How can a small protein grip a helical surface where greasy side chains lie among polar and charged ones? Covering the greasy parts sheds water, but any charge covered along the way needs a partner. That is the problem posed by this site on a bacterial cyclic nucleotide-binding domain-containing protein.

Target sequence: MPQPLSRVRSSATIILGNAGDRSLARHPELAVLAIEAIASWSNVESFMLNLFIQLMGGNDSMAASVYLALEAQSAKNAAIKTAAEIALKGREQELRVLYAILSIIKTNEKERNKLAHWTWGDSPDIPDALLLVNPRTVIHELDRSDIYVYRAPDFQTLIHANDRLCGYGLKFNFVLRDHVANRDDRLLAELSSEPEIQQRLAQQKQSGESDP

The starting binder is a 94-residue helical miniprotein: MSDDEIIDEAAKEVLRRMRRIALKVVEEVGFISGLFLYLLNRVYDRHQSLIEDARRNPDISPETFIRDLRKLEEDFREEAEREKLIELARRARR

Computed backbone of the complex, before any changes:
């Protein structure tokens, strides 16, 4: 997990923005990892599209066209959620697992959005790192607790998080596609045993959102 | 054992093996591409289509159906192996 600059080296010289001597160009190995982390999200997006198509059933081309017309990620999540509530009627445990997966998707999207939209920097005092800061928080004053230090493991953690999410997606795809007579209940149990999914399922019970 | 029972059992076994193949890719690689997920769902559609054709067309023998299912599985196995080798090569650079 990336740490705030104030905890890493509070007096570091900071270079923000990607103009002139560009921070990403000075760190080509980290820049490659940053791009891989952003790119790893595209497979999550492909999973979400495919999930919506399978939930809608019937005309794959029409379902895909409707889904891709949605601009906001929240609209895409809502469309999947609404389709699932119809398609999984009477299958409450599967629906709760889907809600958990959508919650994880939301978390991972926030991390990808930081890499895609925030301002990059670096510091000669921290040569193994890139800096990342929300440009909206520095409009008035640069606070070193709002600047985050990204090293190679921080990008790799994001890549691995999206890879795991796609693995959950594959298992859930089988849960959707298997007929009742051929269903392997072990796949749903395996998903339910994943720590990230268990955490989300526990949050649902506390909030009462999926209480049968 | 009736022809319908033979068809149903063969279809179940092929489906179980194809699921295992796909899950093995994720276990070995730690990743699955969106393109491979599309392929998997097309294979599922084909599997269902073969069952429906066999049930509706009396000219399709159980032996022909099983042969077509095994061909589908083998084609999927080849695609899954290709995906695995490509992703393992890419992962060496991460």
């Amino acid at each position: 997990m990336p740490q705030p600059l104030s905890r890493v080296r509070s007096s570091a010289t900071i270079i923000l923005g990607n103009a002139g001597d560009r921070s990403l160009a000075r760190h080509p190995e980290l820049a490659v990892l940053a791009i891989e982390a952003i790119a790893s999200w595209s497979n999550v997006e492909s999973f979400m599209l495919n999930l919506f198509i399978q939930l809608m059933g019937g005309n794959d081309s029409m379902a895909a066209s409707v889904y891709l017309a949605l601009e906001a990620q929240s609209a895409k999540n809502a469309a999947i959620k609404t389709a699932a509530e119809i398609a999984l009627k009477g299958r409450e445990q599967e629906l709760r697992v889907l809600y958990a997966i959508l919650s994880i998707i939301k978390t991972n999207e926030k991390e990808r959005n930081k890499l895609a939209h925030w301002t990059w920097g670096d510091s000669p005092d921290i040569p193994d790192a890139l800096l990342l800061v929300n440009p909206r928080t520095v409009i008035h004053e640069l606070d070193r607790s709002d600047i985050y230090v990204y090293r190679a493991p921080d990008f790799q953690t994001l890549i691995h998080a999206n890879d795991r999410l796609c693995g959950y997606g594959l298992k859930f795809n089988f849960v959707l596609r298997d007929h009742v007579a051929n269903r392997d209940d072990r796949l749903l149990a395996e998903l339910s045993s994943e720590p990230e999914i268990q955490q989300r399922l526990a949050q649902q019970k506390q909030s009462g959102e999926s209480d049968p | 054992m009736s022809d319908d029972e033979i068809i149903d059992e063969a279809a179940k076994e092929v489906l179980r093996r194809m699921r295992r193949i796909a899950l093995k890719v994720v276990e070995e690689v730690g990743f699955i591409s969106g393109l491979f997920l599309y392929l998997l769902n097309r294979v599922y559609d084909r599997h269902q289509s073969l069952i429906e054709d066999a049930r509706r067309n009396p000219d399709i023998s159980p032996e022909t159906f099983i042969r077509d299912l095994r061909k589908l599985e083998e084609d999927f196995r080849e695609e899954a192996e290709r995906e695995k080798l490509i992703e393992l090569a890419r992962r060496a650079r991460r």

All structures here are predicted, and every verdict on binding is computed from them, not measured. Each candidate makes two replacements in the parent sequence, the best design so far. Replacements always refer to the binder, and target residues are marked as such.

## Candidate 1: L40K and R94K

L40, on binder helix 2, rests against target F174, while R94, the binder's final residue, grazes target E36. What happens when both become lysine?

Prediction: The candidate ranks far worse and is dropped. No reliable pose emerges, so its contacts cannot be read. A plausible cause is the cost of putting a charge against an aromatic ring, though the two replacements are not separated.

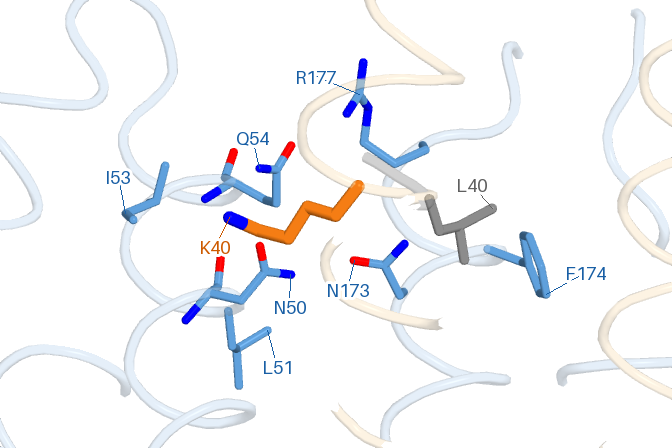
L40K overlaid on the parent's pose near target F174, N173 and R177, with the old side chain gray, the new one orange and target residues blue. These views use one predicted model apiece and draw its polar contacts as dashes; the text follows the consensus of the predictions, so the two can differ.

## Candidate 2: R19K and L88R

R19, on helix 1, lies against target F174 and forms a salt bridge with target D178. L88, on helix 3, has no lasting target contact. How do lysine and arginine fare in their places?

Prediction: Predicted affinity is higher, and both replacements enter the parent sequence. K19 keeps the same partners and R88 finds none, so the contacts leave the gain unexplained.

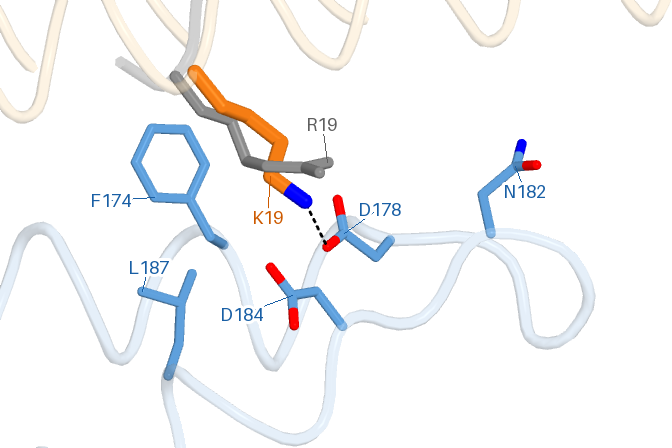
R19K beside target F174, D178 and N182.

## Candidate 3: F31L and I32M

In the loop before helix 2, F31 touches target N43 and D163. I32 touches target L170, and its backbone hydrogen-bonds to target N43. What follows from exchanging these hydrophobic side chains for others?

Prediction: The pair is predicted to destabilize the complex, and the parent stays. L31 retains only target D163 and M32 only target L170, which binder V26 now also contacts. Flexible methionine may brace the loop less well than isoleucine, but either replacement could be responsible.

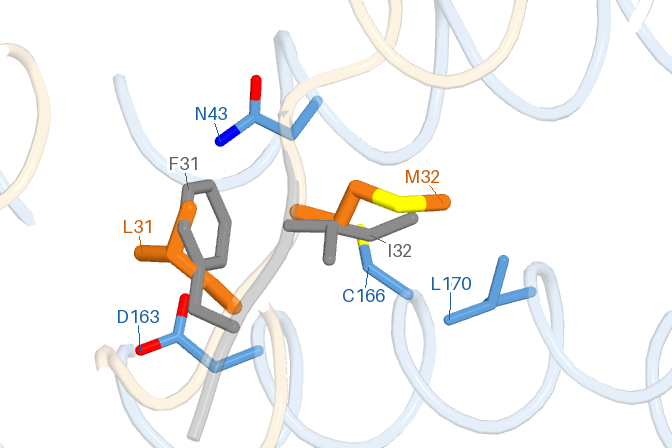
I32M and F31L with target N43, D163, C166 and L170.

## Candidate 4: V26L and Q48E

V26, on helix 1, only just reaches target G167 and L170. Q48, on helix 2, has no steady partner. What do a longer side chain and a new negative charge do?

Prediction: This candidate ranks better and becomes the parent. L26 settles against target G167 and L170, and E48 forms a salt bridge with target R177, although I32 loses its backbone hydrogen bond. Filling the space beside a glycine and pairing a charge could both contribute.

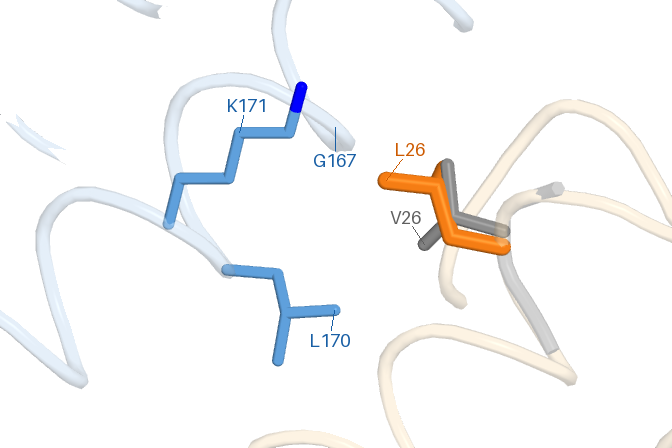
V26L next to target G167, L170 and K171.

## Candidate 5: L37V and N41D

On helix 2, L37 contacts target F47, N50 and N173. N41 touches target Q54 and hydrogen-bonds to target N173 and R177. How does the site respond to a shorter hydrophobe and an acid?

Prediction: Predicted affinity is much lower, so neither is kept. V37 holds only target N50. D41 gains a salt bridge to target R177, but binder Y44 loses its hydrogen bond to target D178, and binder K19 picks up target D184 and L187. The new charge pairs apparently cannot repay the lost packing and hydrogen bonding.

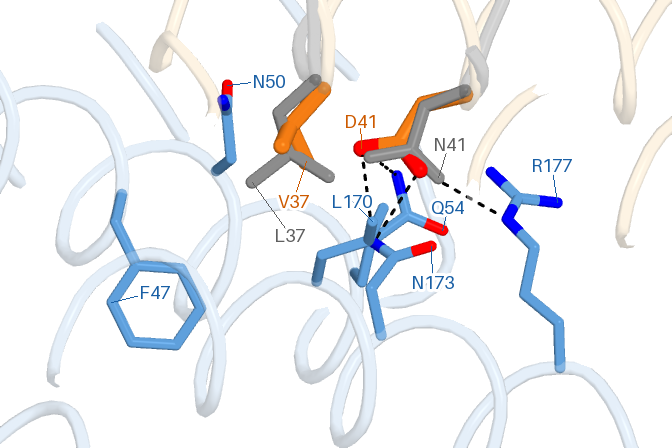
N41D and L37V among target F47, N50, Q54, N173 and R177.

## Candidate 6: L15I and I32L

L15, on helix 1, touches target N182, and I32 touches target L170. Does it matter if each becomes its isomer?

Prediction: The candidate ranks worse and is set aside. Both positions keep their partners, so the contacts offer no explanation. Branching may matter, since isoleucine suits a helix less well than leucine and shapes a loop differently.

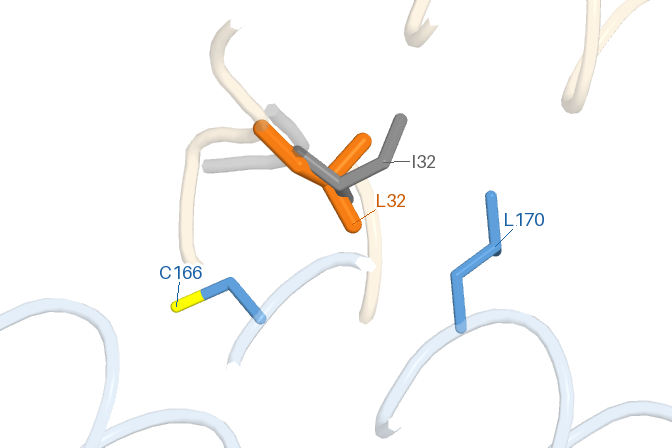
I32L beside target C166 and L170.

## Candidate 7: L37M and R94M

L37 sits against target F47, N50 and N173, and in this parent R94 forms a salt bridge with target E36. What does methionine bring to each?

Prediction: Predicted affinity is about the same, and the parent is retained. M37 gives up target F47 but adds target G169 and L170. M94 touches target E36 without a charge pair, and binder R42 loses its salt bridge to target D60. Gains and losses may roughly cancel.

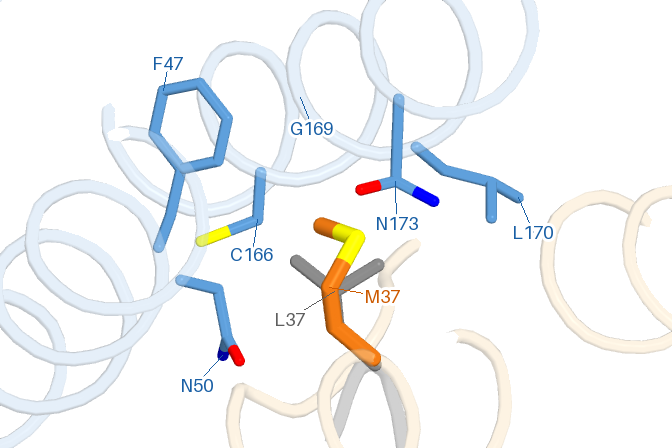
L37M among target F47, N50, G169, L170 and N173.

## Candidate 8: K19R and N41D

K19 lies on target F174 and pairs with target D178, while N41 hydrogen-bonds to target N173 and R177. How does aspartate at 41 fare alongside arginine at 19?

Prediction: The complex is predicted to be strongly destabilized, and both are discarded. R19 bridges target D178 and D184, but D41 has only a salt bridge to target R177. Binder L37 loses target N50 and N173, and Y44 again loses its hydrogen bond. Shared with candidate 5, N41D is the likely culprit, perhaps because aspartate lacks asparagine's hydrogen-bond donor.

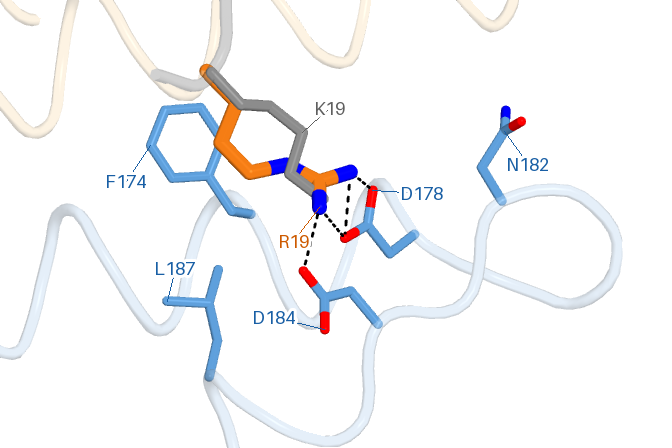
K19R with target F174, D178, D184 and L187.

## Candidate 9: L23F and F31A

L23, on helix 1, contacts target K171, F174 and L187, and F31 touches target D163. What if the helix gains an aromatic ring and the loop loses one?

Prediction: Predicted affinity is higher, making this the new parent. F23 adds target L170 to the leucine's partners, while A31 still touches target D163. The ring probably covers the hydrophobic patch more fully, though removing bulk beside an aspartate may also help.

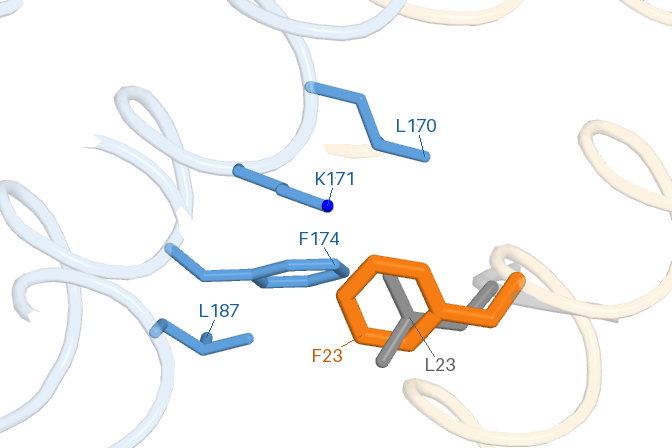
L23F with target L170, K171, F174 and L187.

## Candidate 10: L15M and G34F

L15 only brushes target D178 and N182. G34, on helix 2, makes a backbone hydrogen bond to target N43. What comes of methionine at one and a large ring at the other?

Prediction: The candidate ranks worse, leaving the parent in place. M15 has no steady contact. F34 reaches target S46 and L49, but the backbone hydrogen bond disappears, as does the salt bridge from binder R91 to target D163. Glycine may allow a close approach that a ring prevents.

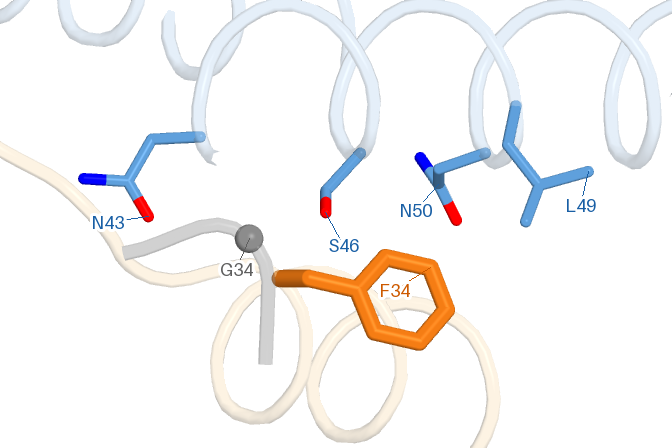
G34F near target N43, S46, L49 and N50.

## Candidate 11: K12M and Y44D

K12, on helix 1, skims target A181 and N182. Y44, on helix 2, lies against target F174 and R177 and hydrogen-bonds to target D178. How do methionine and aspartate compare?

Prediction: This pair ranks far worse and is abandoned, with no trustworthy pose to inspect. Y44D is the likelier cause, since it removes a well-connected ring and would place an acid near target D178.

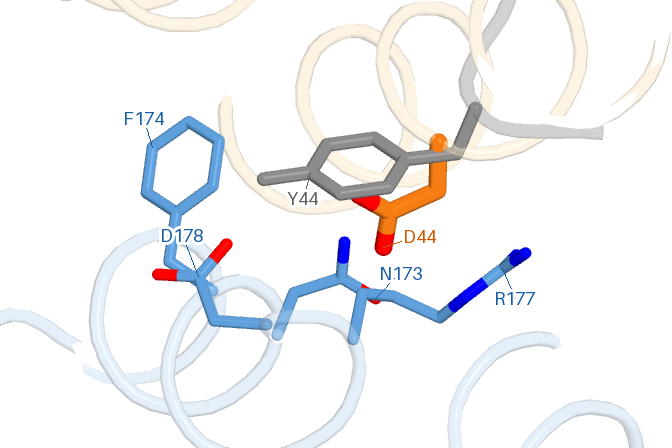
Y44D overlaid on the parent's pose near target F174, R177 and D178.

## Candidate 12: D45E and R91D

D45, on helix 2, pairs with target R177 while sitting near the like-charged target D60. R91, on helix 3, pairs with target D163. What is the effect of lengthening one charge and reversing the other?

Prediction: Predicted affinity is far lower, and the parent stands. Both salt bridges vanish, yet E45 remains near target D60. Binder A22 and L37 also lose packing, while K19 gains a bridge to target D184. Losing attraction while keeping repulsion probably accounts for much of the drop.

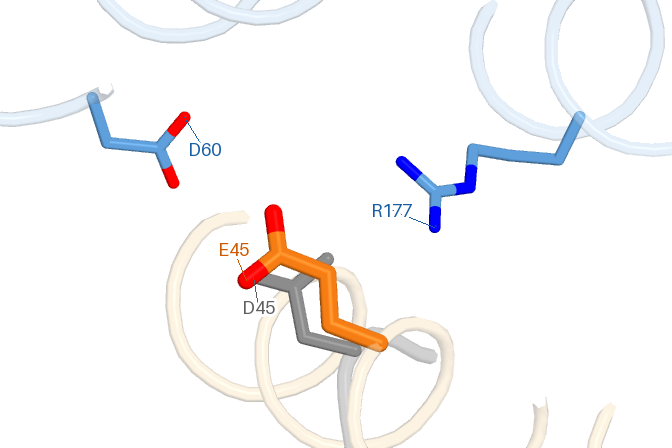
D45E with target D60 and R177.

## Candidate 13: K19R and R94I

K19 contacts target F174 and D178, and R94 now rests on target I159. What happens with arginine at 19 and a hydrophobic chain end?

Prediction: The ranking is essentially unchanged, so neither is adopted. R19 keeps the salt bridge and adds a hydrogen bond to the backbone of target N182, while I94 touches target E36. Position 19 seems to accept either base, which strengthens the suspicion against N41D in candidate 8.

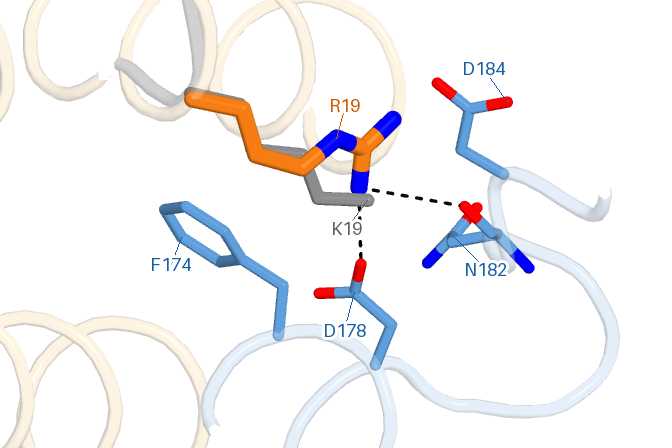
K19R beside target F174, D178 and N182.

## Candidate 14: L26M and E48Q

L26 lies against target G167 and L170, and E48 pairs with target R177. How do an unbranched hydrophobe and a neutral amide perform?

Prediction: These replacements are predicted to destabilize the complex and are not kept. M26 and binder A22 both lose target L170, and Q48 has no stable partner. This mirrors candidate 4, again without separating packing from charge.

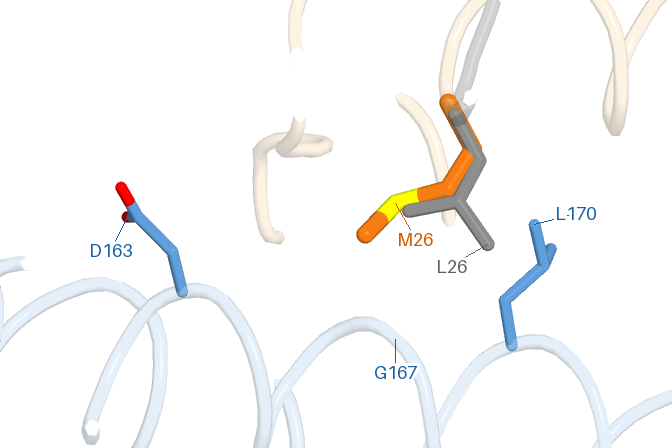
L26M near target D163, G167 and L170.

## Candidate 15: I32L and G34E

I32 touches target L170, and the backbone of G34 bonds to target N43. What do leucine and glutamate make of this corner?

Prediction: Predicted affinity is lower, so the parent continues. L32 adds target F47 and E34 hydrogen-bonds to target S46, but the binder shifts. Binder A22 leaves target L170 and F174, and L26 trades target G167 for C166. The new contacts seem to cost helix 1 its fit.

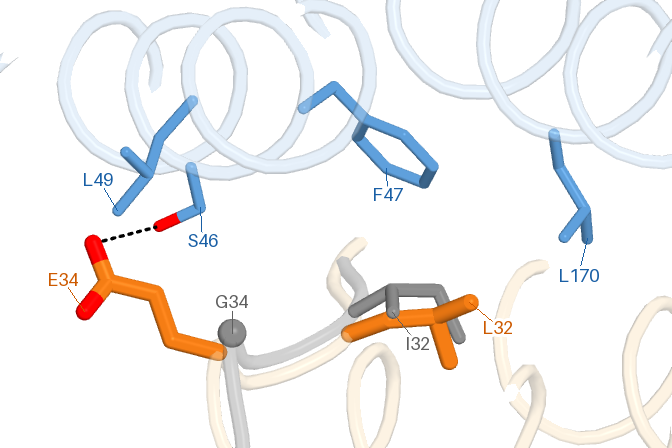
I32L and G34E near target S46, F47, L49 and L170, with the old binder overlaid on the new pose.

## Candidate 16: A22S and R90K

A22, on helix 1, touches target L170 and F174. R90, on helix 3, forms a salt bridge with target E36. Does the interface notice a hydroxyl and a different base?

Prediction: The candidate ranks about level with the parent, which is kept. S22 holds the same partners, while K90 loses the bridge. A small side chain appears sufficient at 22, and that salt bridge may contribute little.

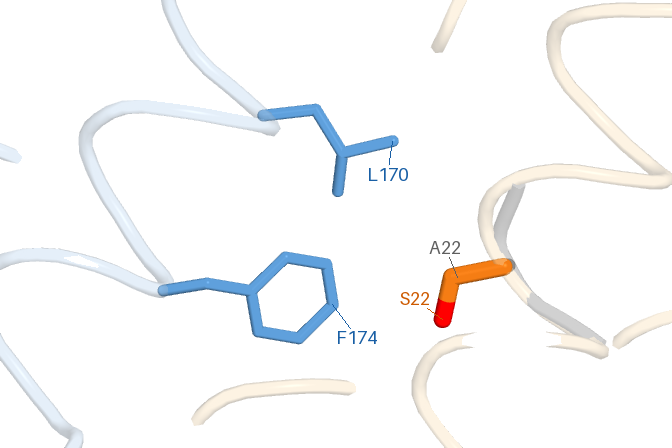
A22S against target L170 and F174.

## What this target wants

The best design is candidate 9, carrying R19K, L23F, V26L, F31A, Q48E and L88R. It ranks far better than the start, and its interface is predicted with confidence.

Final sequence: MSDDEIIDEAAKEVLRRMKRIAFKVLEEVGAISGLFLYLLNRVYDRHESLIEDARRNPDISPETFIRDLRKLEEDFREEAEREKLIERARRARR

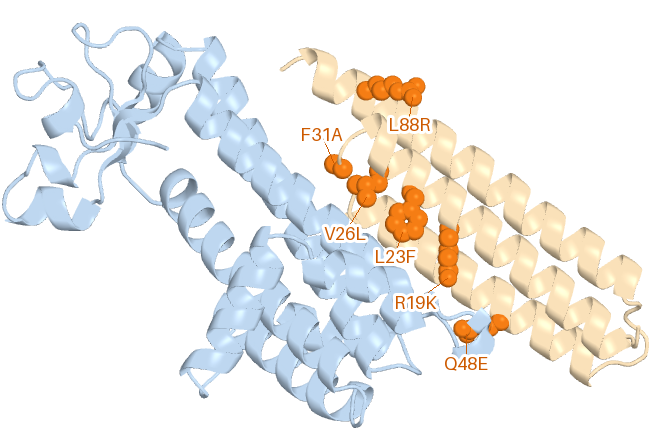
The final complex, with the target pale blue, the binder pale orange and side chains that differ from the start as orange spheres.

The predictions favor hydrophobic cover over target L170 and F174, supplied by binder F23, L26, I32 and L40, with a small residue at 22. Leucine, or possibly methionine, at 37 extends this toward target N50 and N173. Around the loop they favor isoleucine at 32 and glycine at 34, while alanine suffices at 31.

Around that core, the predictions favor matched polar partners: neutral N41 for target N173, Y44 and a base at 19 for target D178, D45 and E48 for target R177, and R91 for target D163. Positions 90 and 94 appear more forgiving. Because replacements came in pairs, these individual preferences remain inferences.

The predictions argue against a charge at 40, an acid at 41, 44 or 91, and bulk at 34. Above all, they disfavor gaining a new contact at the expense of the packing and hydrogen bonds around it.